The target was a bacterial resolvase/invertase-type recombinase catalytic domain-containing protein.

Target sequence: MKGQNIGYIRVSTVEQKPDRQLDGISLDKVFIDKVSGKDTNRPELSSMMQFVREGDTIFVHSLDRLARNLDDLRQIVQKLTSQKIRIQFVKES

Starting nanobody sequence, numbered sequentially rather than by an antibody scheme: QVQLVETGGGLVQPGGSLRLSCTASGFTYINIIMTWYRQAPGKQRELVAVIVLNDGSTNYTDSVRGRFTISRDNTKNMVYLQMNSLKPEDTAVYYCNVLTGNSWGQGTQVTVSS

Folding the sequences together gives this model.
Amino acid sequence: MKGQNIGYIRVSTVEQKPDRQLDGISLDKVFIDKVSGKDTNRPELSSMMQFVREGDTIFVHSLDRLARNLDDLRQIVQKLTSQKIRIQFVKES
Amino acid sequence: QVQLVETGGGLVQPGGSLRLSCTASGFTYINIIMTWYRQAPGKQRELVAVIVLNDGSTNYTDSVRGRFTISRDNTKNMVYLQMNSLKPEDTAVYYCNVLTGNSWGQGTQVTVSS
Repeated sequence: MKGQNIGYIRVSTVEQKPDRQLDGISLDKVFIDKVSGKDTNRPELSSMMQFVREGDTIFVHSLDRLARNLDDLRQIVQKLTSQKIRIQFVKES
Repeated sequence: QVQLVETGGGLVQPGGSLRLSCTASGFTYINIIMTWYRQAPGKQRELVAVIVLNDGSTNYTDSVRGRFTISRDNTKNMVYLQMNSLKPEDTAVYYCNVLTGNSWGQGTQVTVSS
């Protein structure tokens, strides 16, 4: 059974063009965190982690949009992979 | 089936450099995150550096940022770790793997001592 295509976007409050991260991708649902300089909370990431299920694919632009650091990245990817959820980075080289 | 072979370790004085190589084959996935881990005697294996093979994006643990550089050559199925300004604390067996992999190679020993 094919899962849903889920977008995760994280932008700073100073970013002028936040929606270009996943342009051209057909997504069933998008979660967007906006981060100010002193607020590092990611409530939409948490909501996405509760929403996604086996077979879903999460689309995110790049590493720095998904995770704050290596330990954070390992924890996020390990949890998603244990649930058989795919992660796809869409940044072009 | 993914196959991972680490090379390039050795004995080096503090402040020296080494370049580790990882031959990685058998991938059928896109957007693979490759990693270097290290494990010192009696310690847990720790994640050191990551690279997304498709776009070359990287990240590092704080203790190596600015000193280590992970890179890849997709045409040769190689991932590298350039280690500069080595410290005794960097002494460990270094392993490459996919980020969530649980099958490990032999690793390559890096020893930094005067």

All structures and binding outcomes described here were computed, and none was measured.

## Variant 1: positions 57 and 99

The nanobody mutations Ser57→Gly and Leu99→Arg were together predicted to weaken binding greatly relative to the starting design, the first baseline. No reliable complex emerged. Ser57 in CDR2 had rested against target Leu63, and Leu99 in CDR3 against the helical target residues Leu73 and Val77. A charged arginine probably suited that nonpolar surface poorly, although glycine may also have loosened CDR2.

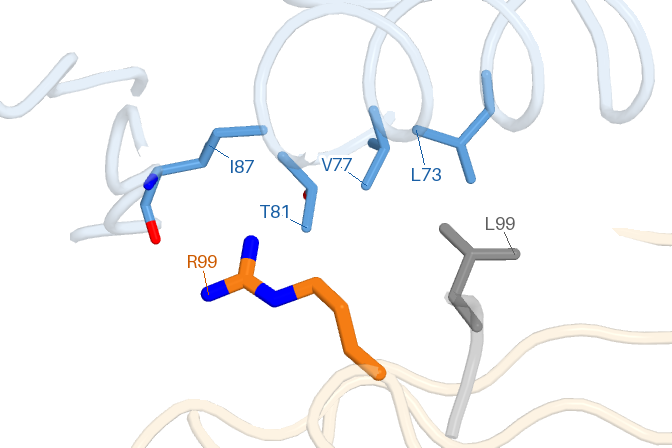
Leu99→Arg, overlaid on the baseline pose near target Leu73 and Val77, with the old side chain gray, the new one orange and target residues blue. Throughout, dashed lines are the polar contacts of just the one model drawn; the text goes by what most predictions agree on, which may be fewer bonds.

## Variant 2: position 52

Val52→Ile in CDR2 was predicted to be harmless, but offered no gain and was not kept. Like valine, isoleucine lay against target Leu63 and Phe89, while the nanobody's Ser57 lost contact with Leu63. This hydrophobic site apparently had room for the extra carbon.

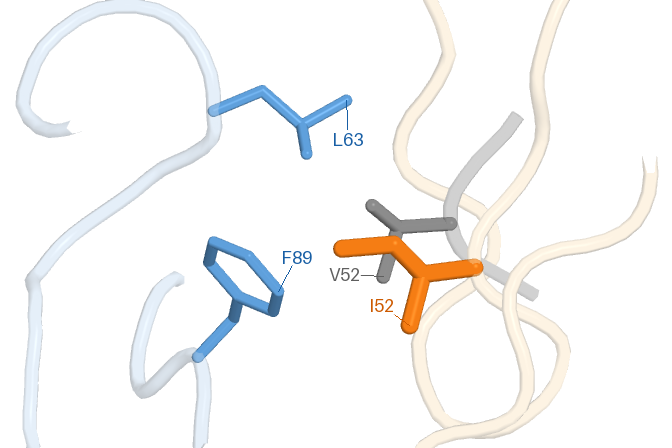
Val52→Ile beside target Leu63 and Phe89.

## Variant 3: positions 33 and 55

Combining Ile33→Leu with Asp55→Asn was predicted to strengthen binding, and this variant became the baseline. In CDR1, Leu33 kept the contact with target Phe89 and added Val77. In CDR2, Asp55 had only grazed target Lys91 and Glu92, whereas Asn55 hydrogen-bonded to the Val90 backbone. The nanobody's Asn54 and Ser57 also gained hydrogen bonds, to the backbones of Phe89 and Leu63 respectively. Removing a negative charge near Glu92 may have helped the loop settle, but neither mutation was tested alone.

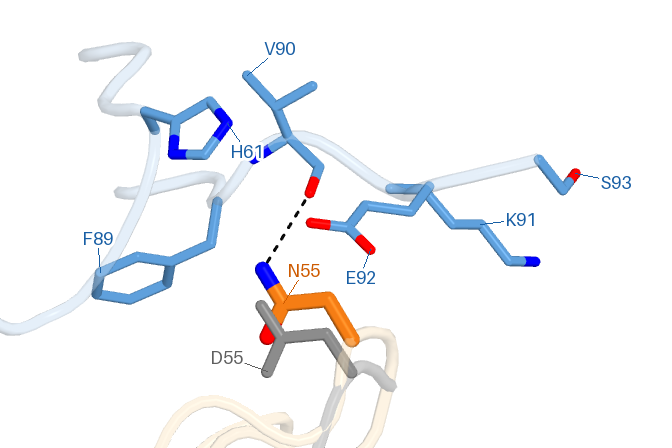
Asp55→Asn near target Phe89, Val90, Lys91 and Glu92.

## Variant 4: position 58

Thr58→Val left predicted binding essentially unchanged and was not retained. Both residues merely brushed target Leu63, suggesting that this CDR2 position contributed little. A new contact between the nanobody's Asn55 and target Glu92 brought no evident benefit.

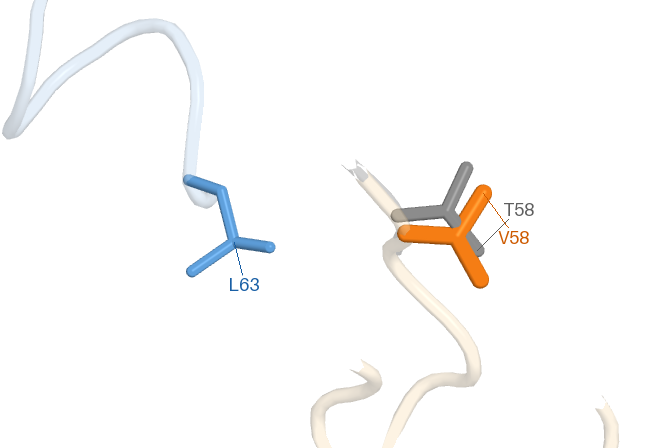
Thr58→Val near target Leu63.

## Variant 5: positions 32 and 55

Ile32→Phe with Asn55→Phe was predicted to be harmless, and the baseline stood. Position 32 in CDR1 made no lasting target contact in either form. Phe55 traded the hydrogen bond to target Val90 for packing against Phe89 and Lys91, and the nanobody's Asn54 and Ser57 lost their hydrogen bonds as well. Meanwhile, its Ile30 reached target Thr81, and Asn31 hydrogen-bonded to Thr81 and the Ile87 backbone. These gains and losses may have cancelled.

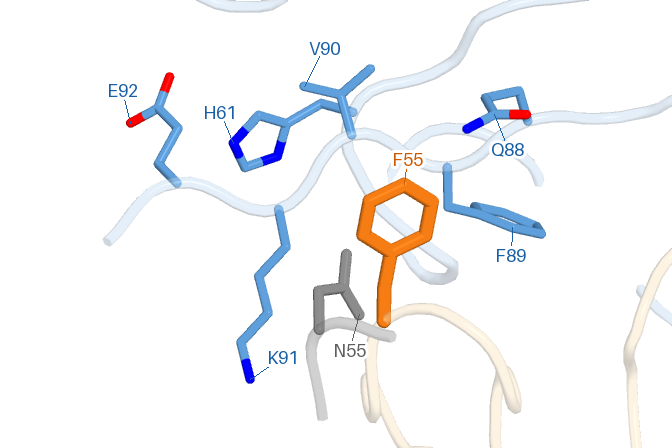
Asn55→Phe near target Phe89, Val90 and Lys91.

## Variant 6: positions 50 and 99

Val50→Leu and Leu99→Ser were jointly predicted to be very harmful, and no credible binding mode was found. In the baseline, Val50 of CDR2 contacted target Leu63, Leu70 and Leu73, while Leu99 covered Leu73, Arg74 and Val77. Small, polar serine would bury less of that helix, and leucine may have been too long for position 50.

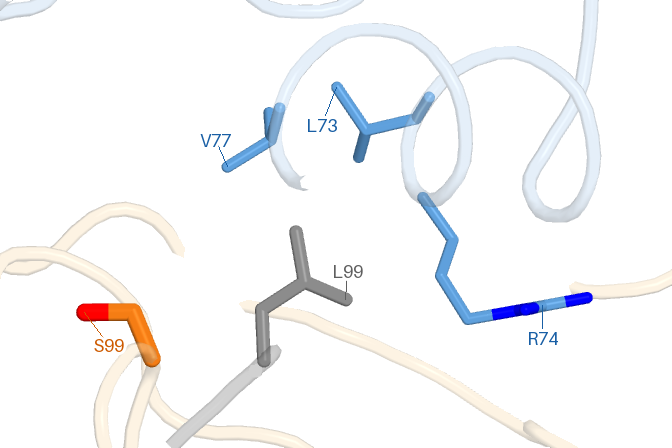
Leu99→Ser, overlaid on the baseline pose beside target Leu73, Arg74 and Val77.

## Variant 7: positions 54 and 99

Pairing Asn54→Ser with Leu99→Phe was predicted to weaken binding sharply, leaving the complex poorly defined. Asn54 had hydrogen-bonded to the target's Phe89 backbone and leaned on Lys91. Phenylalanine kept position 99 hydrophobic, so its rigid ring may have been the wrong shape for the helix. Every replacement of Leu99 had fared badly, though always alongside another mutation.

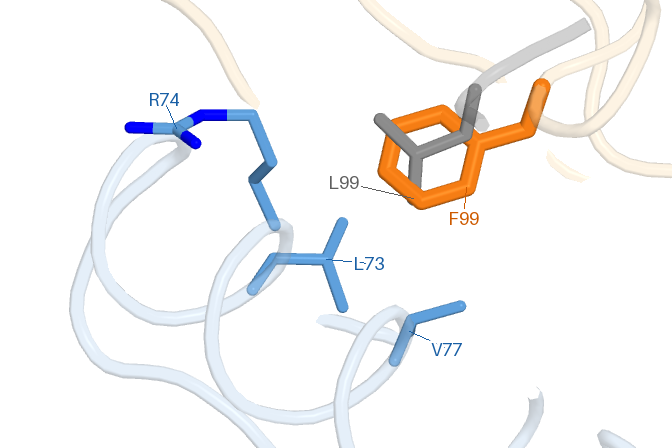
Leu99→Phe beside target Leu73, Arg74 and Val77.

## Variant 8: position 50

On its own, Val50→Ile was predicted to be strongly harmful. Isoleucine still met target Leu70 and Leu73 but no longer Leu63. The nanobody's Asn54, Asn55 and Ser57 lost their baseline hydrogen bonds, and Asn55 bonded instead to the Phe89 and Lys91 backbones. The added carbon apparently displaced CDR2, implying a tighter fit here than at position 52.

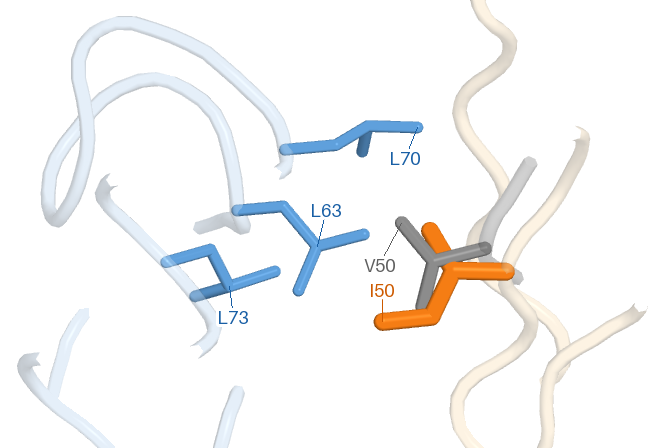
Val50→Ile among target Leu63, Leu70 and Leu73.

## Variant 9: positions 33 and 58

A large loss of binding was predicted for Leu33→Asn with Thr58→Ser, which gave no dependable placement on the target. Leu33 had sat against target Val77 and Phe89, where an amide would find few hydrogen-bonding partners. Because Thr58 was peripheral and had tolerated valine, Asn33 was the likelier cause.

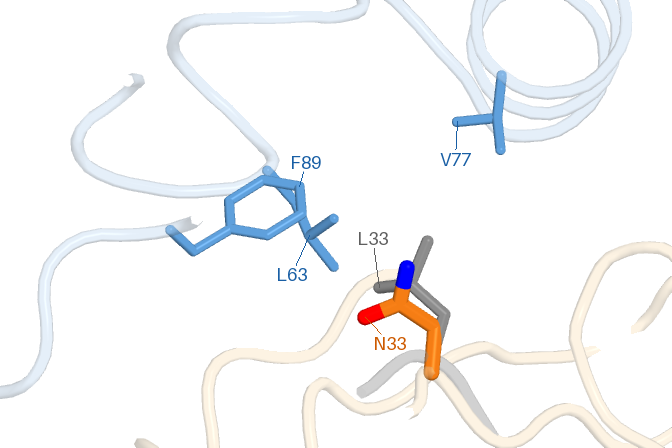
Leu33→Asn, overlaid on the baseline pose near target Val77 and Phe89.

## Variant 10: positions 33 and 59

Leu33→Pro together with Asn59→Val was predicted to be severely harmful, and the modelled arrangement was uncertain. Proline, being short and lacking a backbone NH, may have distorted CDR1 and given up the packing on target Val77 and Phe89. Asn59 in CDR2 had touched target Leu70, and the effect of replacing it could not be separated.

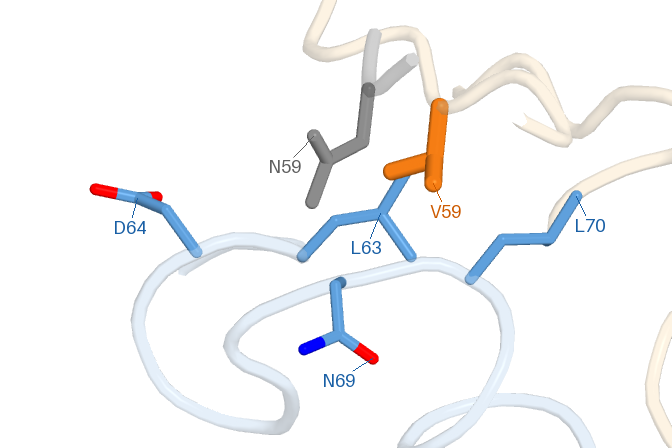
Asn59→Val near target Leu63, Asn69 and Leu70.

## Variant 11: positions 57 and 59

Ser57→Trp and Asn59→Leu were predicted to weaken binding. Ser57 had packed against target Leu63 and hydrogen-bonded to its backbone, whereas tryptophan only skimmed Leu63, Lys91 and Glu92. Leu59 kept the Leu70 contact and added Asn69, but the nanobody's Asn54 and Asn55 lost their hydrogen bonds to the target backbone. The bulky indole may have pushed the loop away.

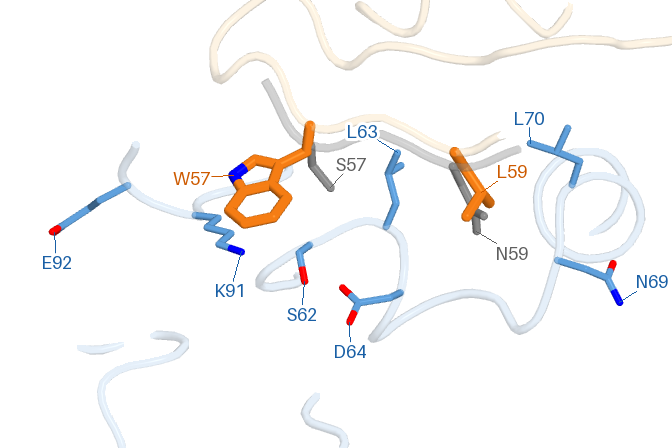
Ser57→Trp and Asn59→Leu near target Leu63, Asn69, Leu70, Lys91 and Glu92.

## Variant 12: positions 33 and 54

Leu33→Ile, a return to the starting residue, and Asn54→Glu were together predicted to strengthen binding greatly, and both entered the baseline. Ile33 kept target Phe89 but gave up Val77. Glu54 made no persistent contact, forfeiting the asparagine's interactions with Phe89 and Lys91. Elsewhere on the nanobody, Ile30 reached target Lys84 and Ile85 and Asn31 hydrogen-bonded to Thr81, while Asn55 released Val90 and Ser57 released Leu63. These contacts did not readily explain so large a gain.

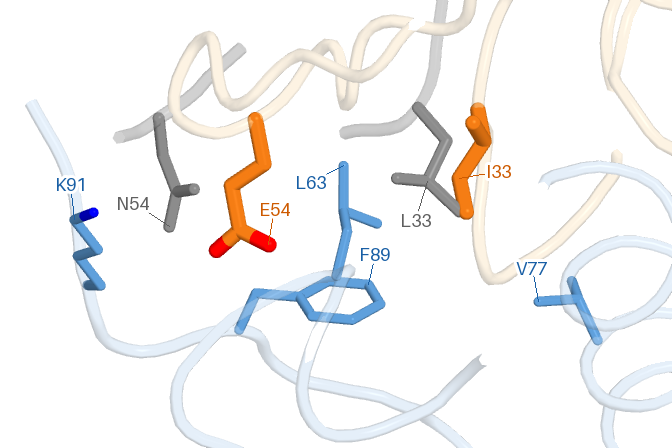
Leu33→Ile and Asn54→Glu near target Val77, Phe89 and Lys91.

## Variant 13: position 57

Ser57→Val was predicted to weaken binding substantially. In the new baseline, Ser57 hydrogen-bonded to the backbone of target Lys91, and valine exchanged that bond for packing against Leu63. The nanobody also lost the contacts of framework Leu47 with Arg74 and of Val52 with Leu63, along with the Asn55 backbone hydrogen bond to Ser93. A small polar group at position 57 seemed to matter more than added hydrophobic surface.

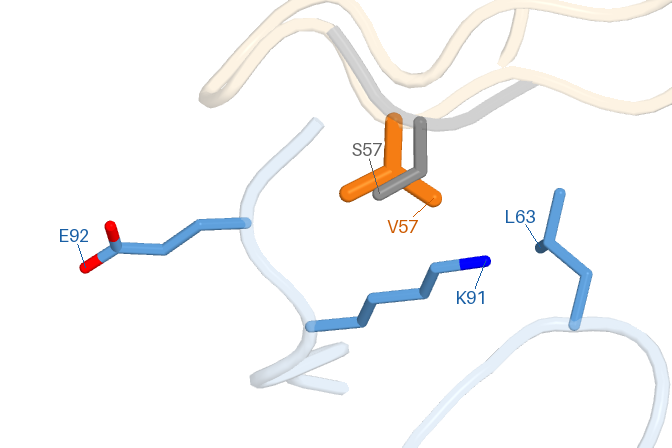
Ser57→Val near target Leu63, Lys91 and Glu92.

## Variant 14: position 57

Ser57→Asp was predicted to be helpful and was carried into the baseline. In place of serine's bond to the target's Lys91 backbone, aspartate formed a salt bridge with Lys91, hydrogen-bonded to the Leu63 backbone and packed against both residues. The nanobody's Ile30 lost contact with target Ile85. The short carboxylate probably preserved the compact, polar character that valine and tryptophan lacked, while adding a complementary charge.

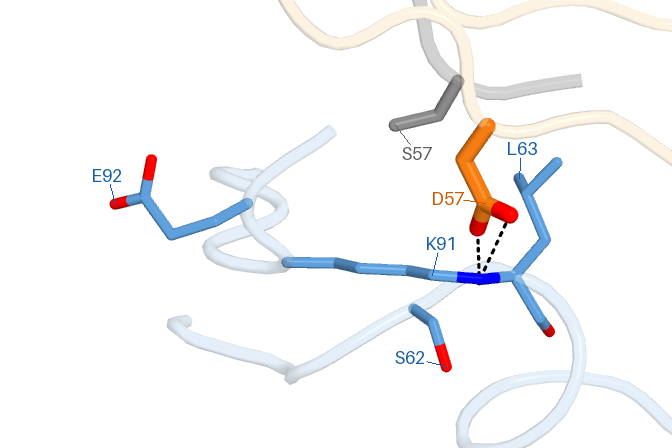
Ser57→Asp near target Leu63 and Lys91.

## Variant 15: position 30

Ile30→Arg in CDR1 made no appreciable difference to predicted binding and was not adopted. Neither side chain held a stable contact with the target, which probably explained why so different a residue was tolerated.

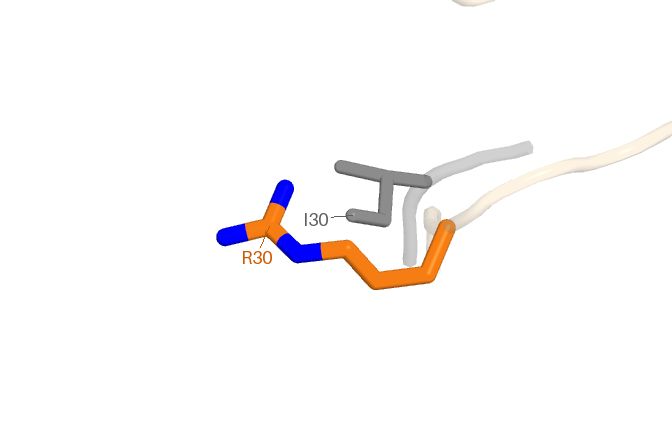
Ile30→Arg, with no target residue near enough to be drawn.

## Variant 16: positions 50 and 55

Val50→Thr combined with Asn55→Trp was predicted to be highly harmful. Threonine lost valine's packing on target Leu70 and Leu73 and only brushed Leu63. Trp55 lay against Gln88 and Phe89, abandoning the hydrogen bonds to the Lys91 backbone and Ser93. The nanobody's Glu54 gained a salt bridge with target Arg86, but Leu47 lost Arg74. Since position 55 had earlier tolerated phenylalanine, a hydroxyl among the target's leucines was a plausible cause, though the larger tryptophan may have contributed.

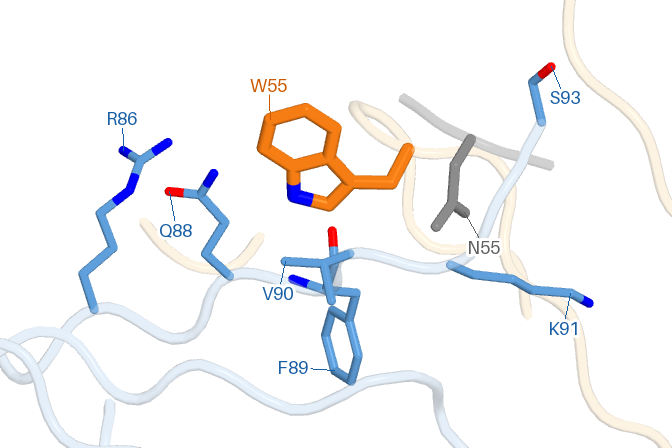
Asn55→Trp near target Gln88, Phe89, Lys91 and Ser93.

## Resulting design

Variant 14 was the best design overall, carrying Asn54→Glu, Asp55→Asn and Ser57→Asp. It was predicted to bind far more strongly than the starting nanobody, with a confidently modelled interface.

Final sequence: QVQLVETGGGLVQPGGSLRLSCTASGFTYINIIMTWYRQAPGKQRELVAVIVLENGDTNYTDSVRGRFTISRDNTKNMVYLQMNSLKPEDTAVYYCNVLTGNSWGQGTQVTVSS

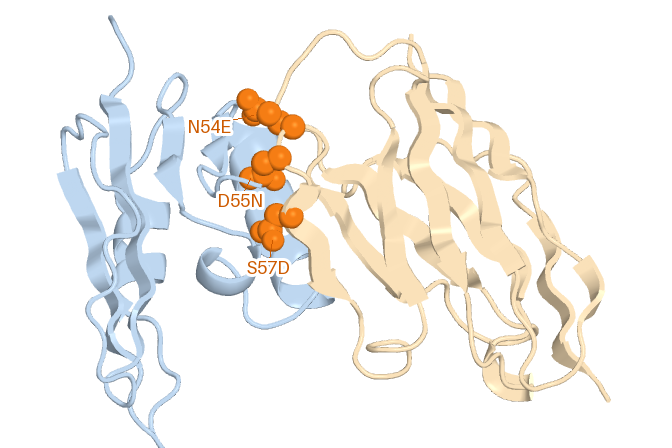
The whole final complex, with the target pale blue, the nanobody pale orange and side chains that differ from the start as orange spheres.

The predictions favored closely fitting aliphatic side chains over the target's hydrophobic surface. Nanobody Leu47 and Val50 covered target Leu70, with Val50 also meeting Leu73. Leu99 covered Leu73, Arg74 and Val77, while Ile33 and Val52 met Phe89. Asn31, Asn59 and Thr100 added contacts with target Gln88, Leu70 and Gln78, respectively. Positions 33 and 52 each accepted a similar aliphatic residue, but position 50 did not tolerate even isoleucine.

Along the target loop containing Lys91, the predictions favored compact polar residues in CDR2. Asp57 paired with Lys91 and the Leu63 backbone, and Asn55 hydrogen-bonded to the Lys91 backbone and Ser93, although phenylalanine was tolerated at 55. Glu54 accompanied the large predicted gain without a clear structural role, and substitutions at positions 30, 32 and 58 offered no evident benefit.

The predictions argued against replacing Val50 or placing a hydrophobic or bulky residue at 57. They also disfavored replacing Leu99 or putting asparagine or proline at 33, though that evidence came only from paired mutations.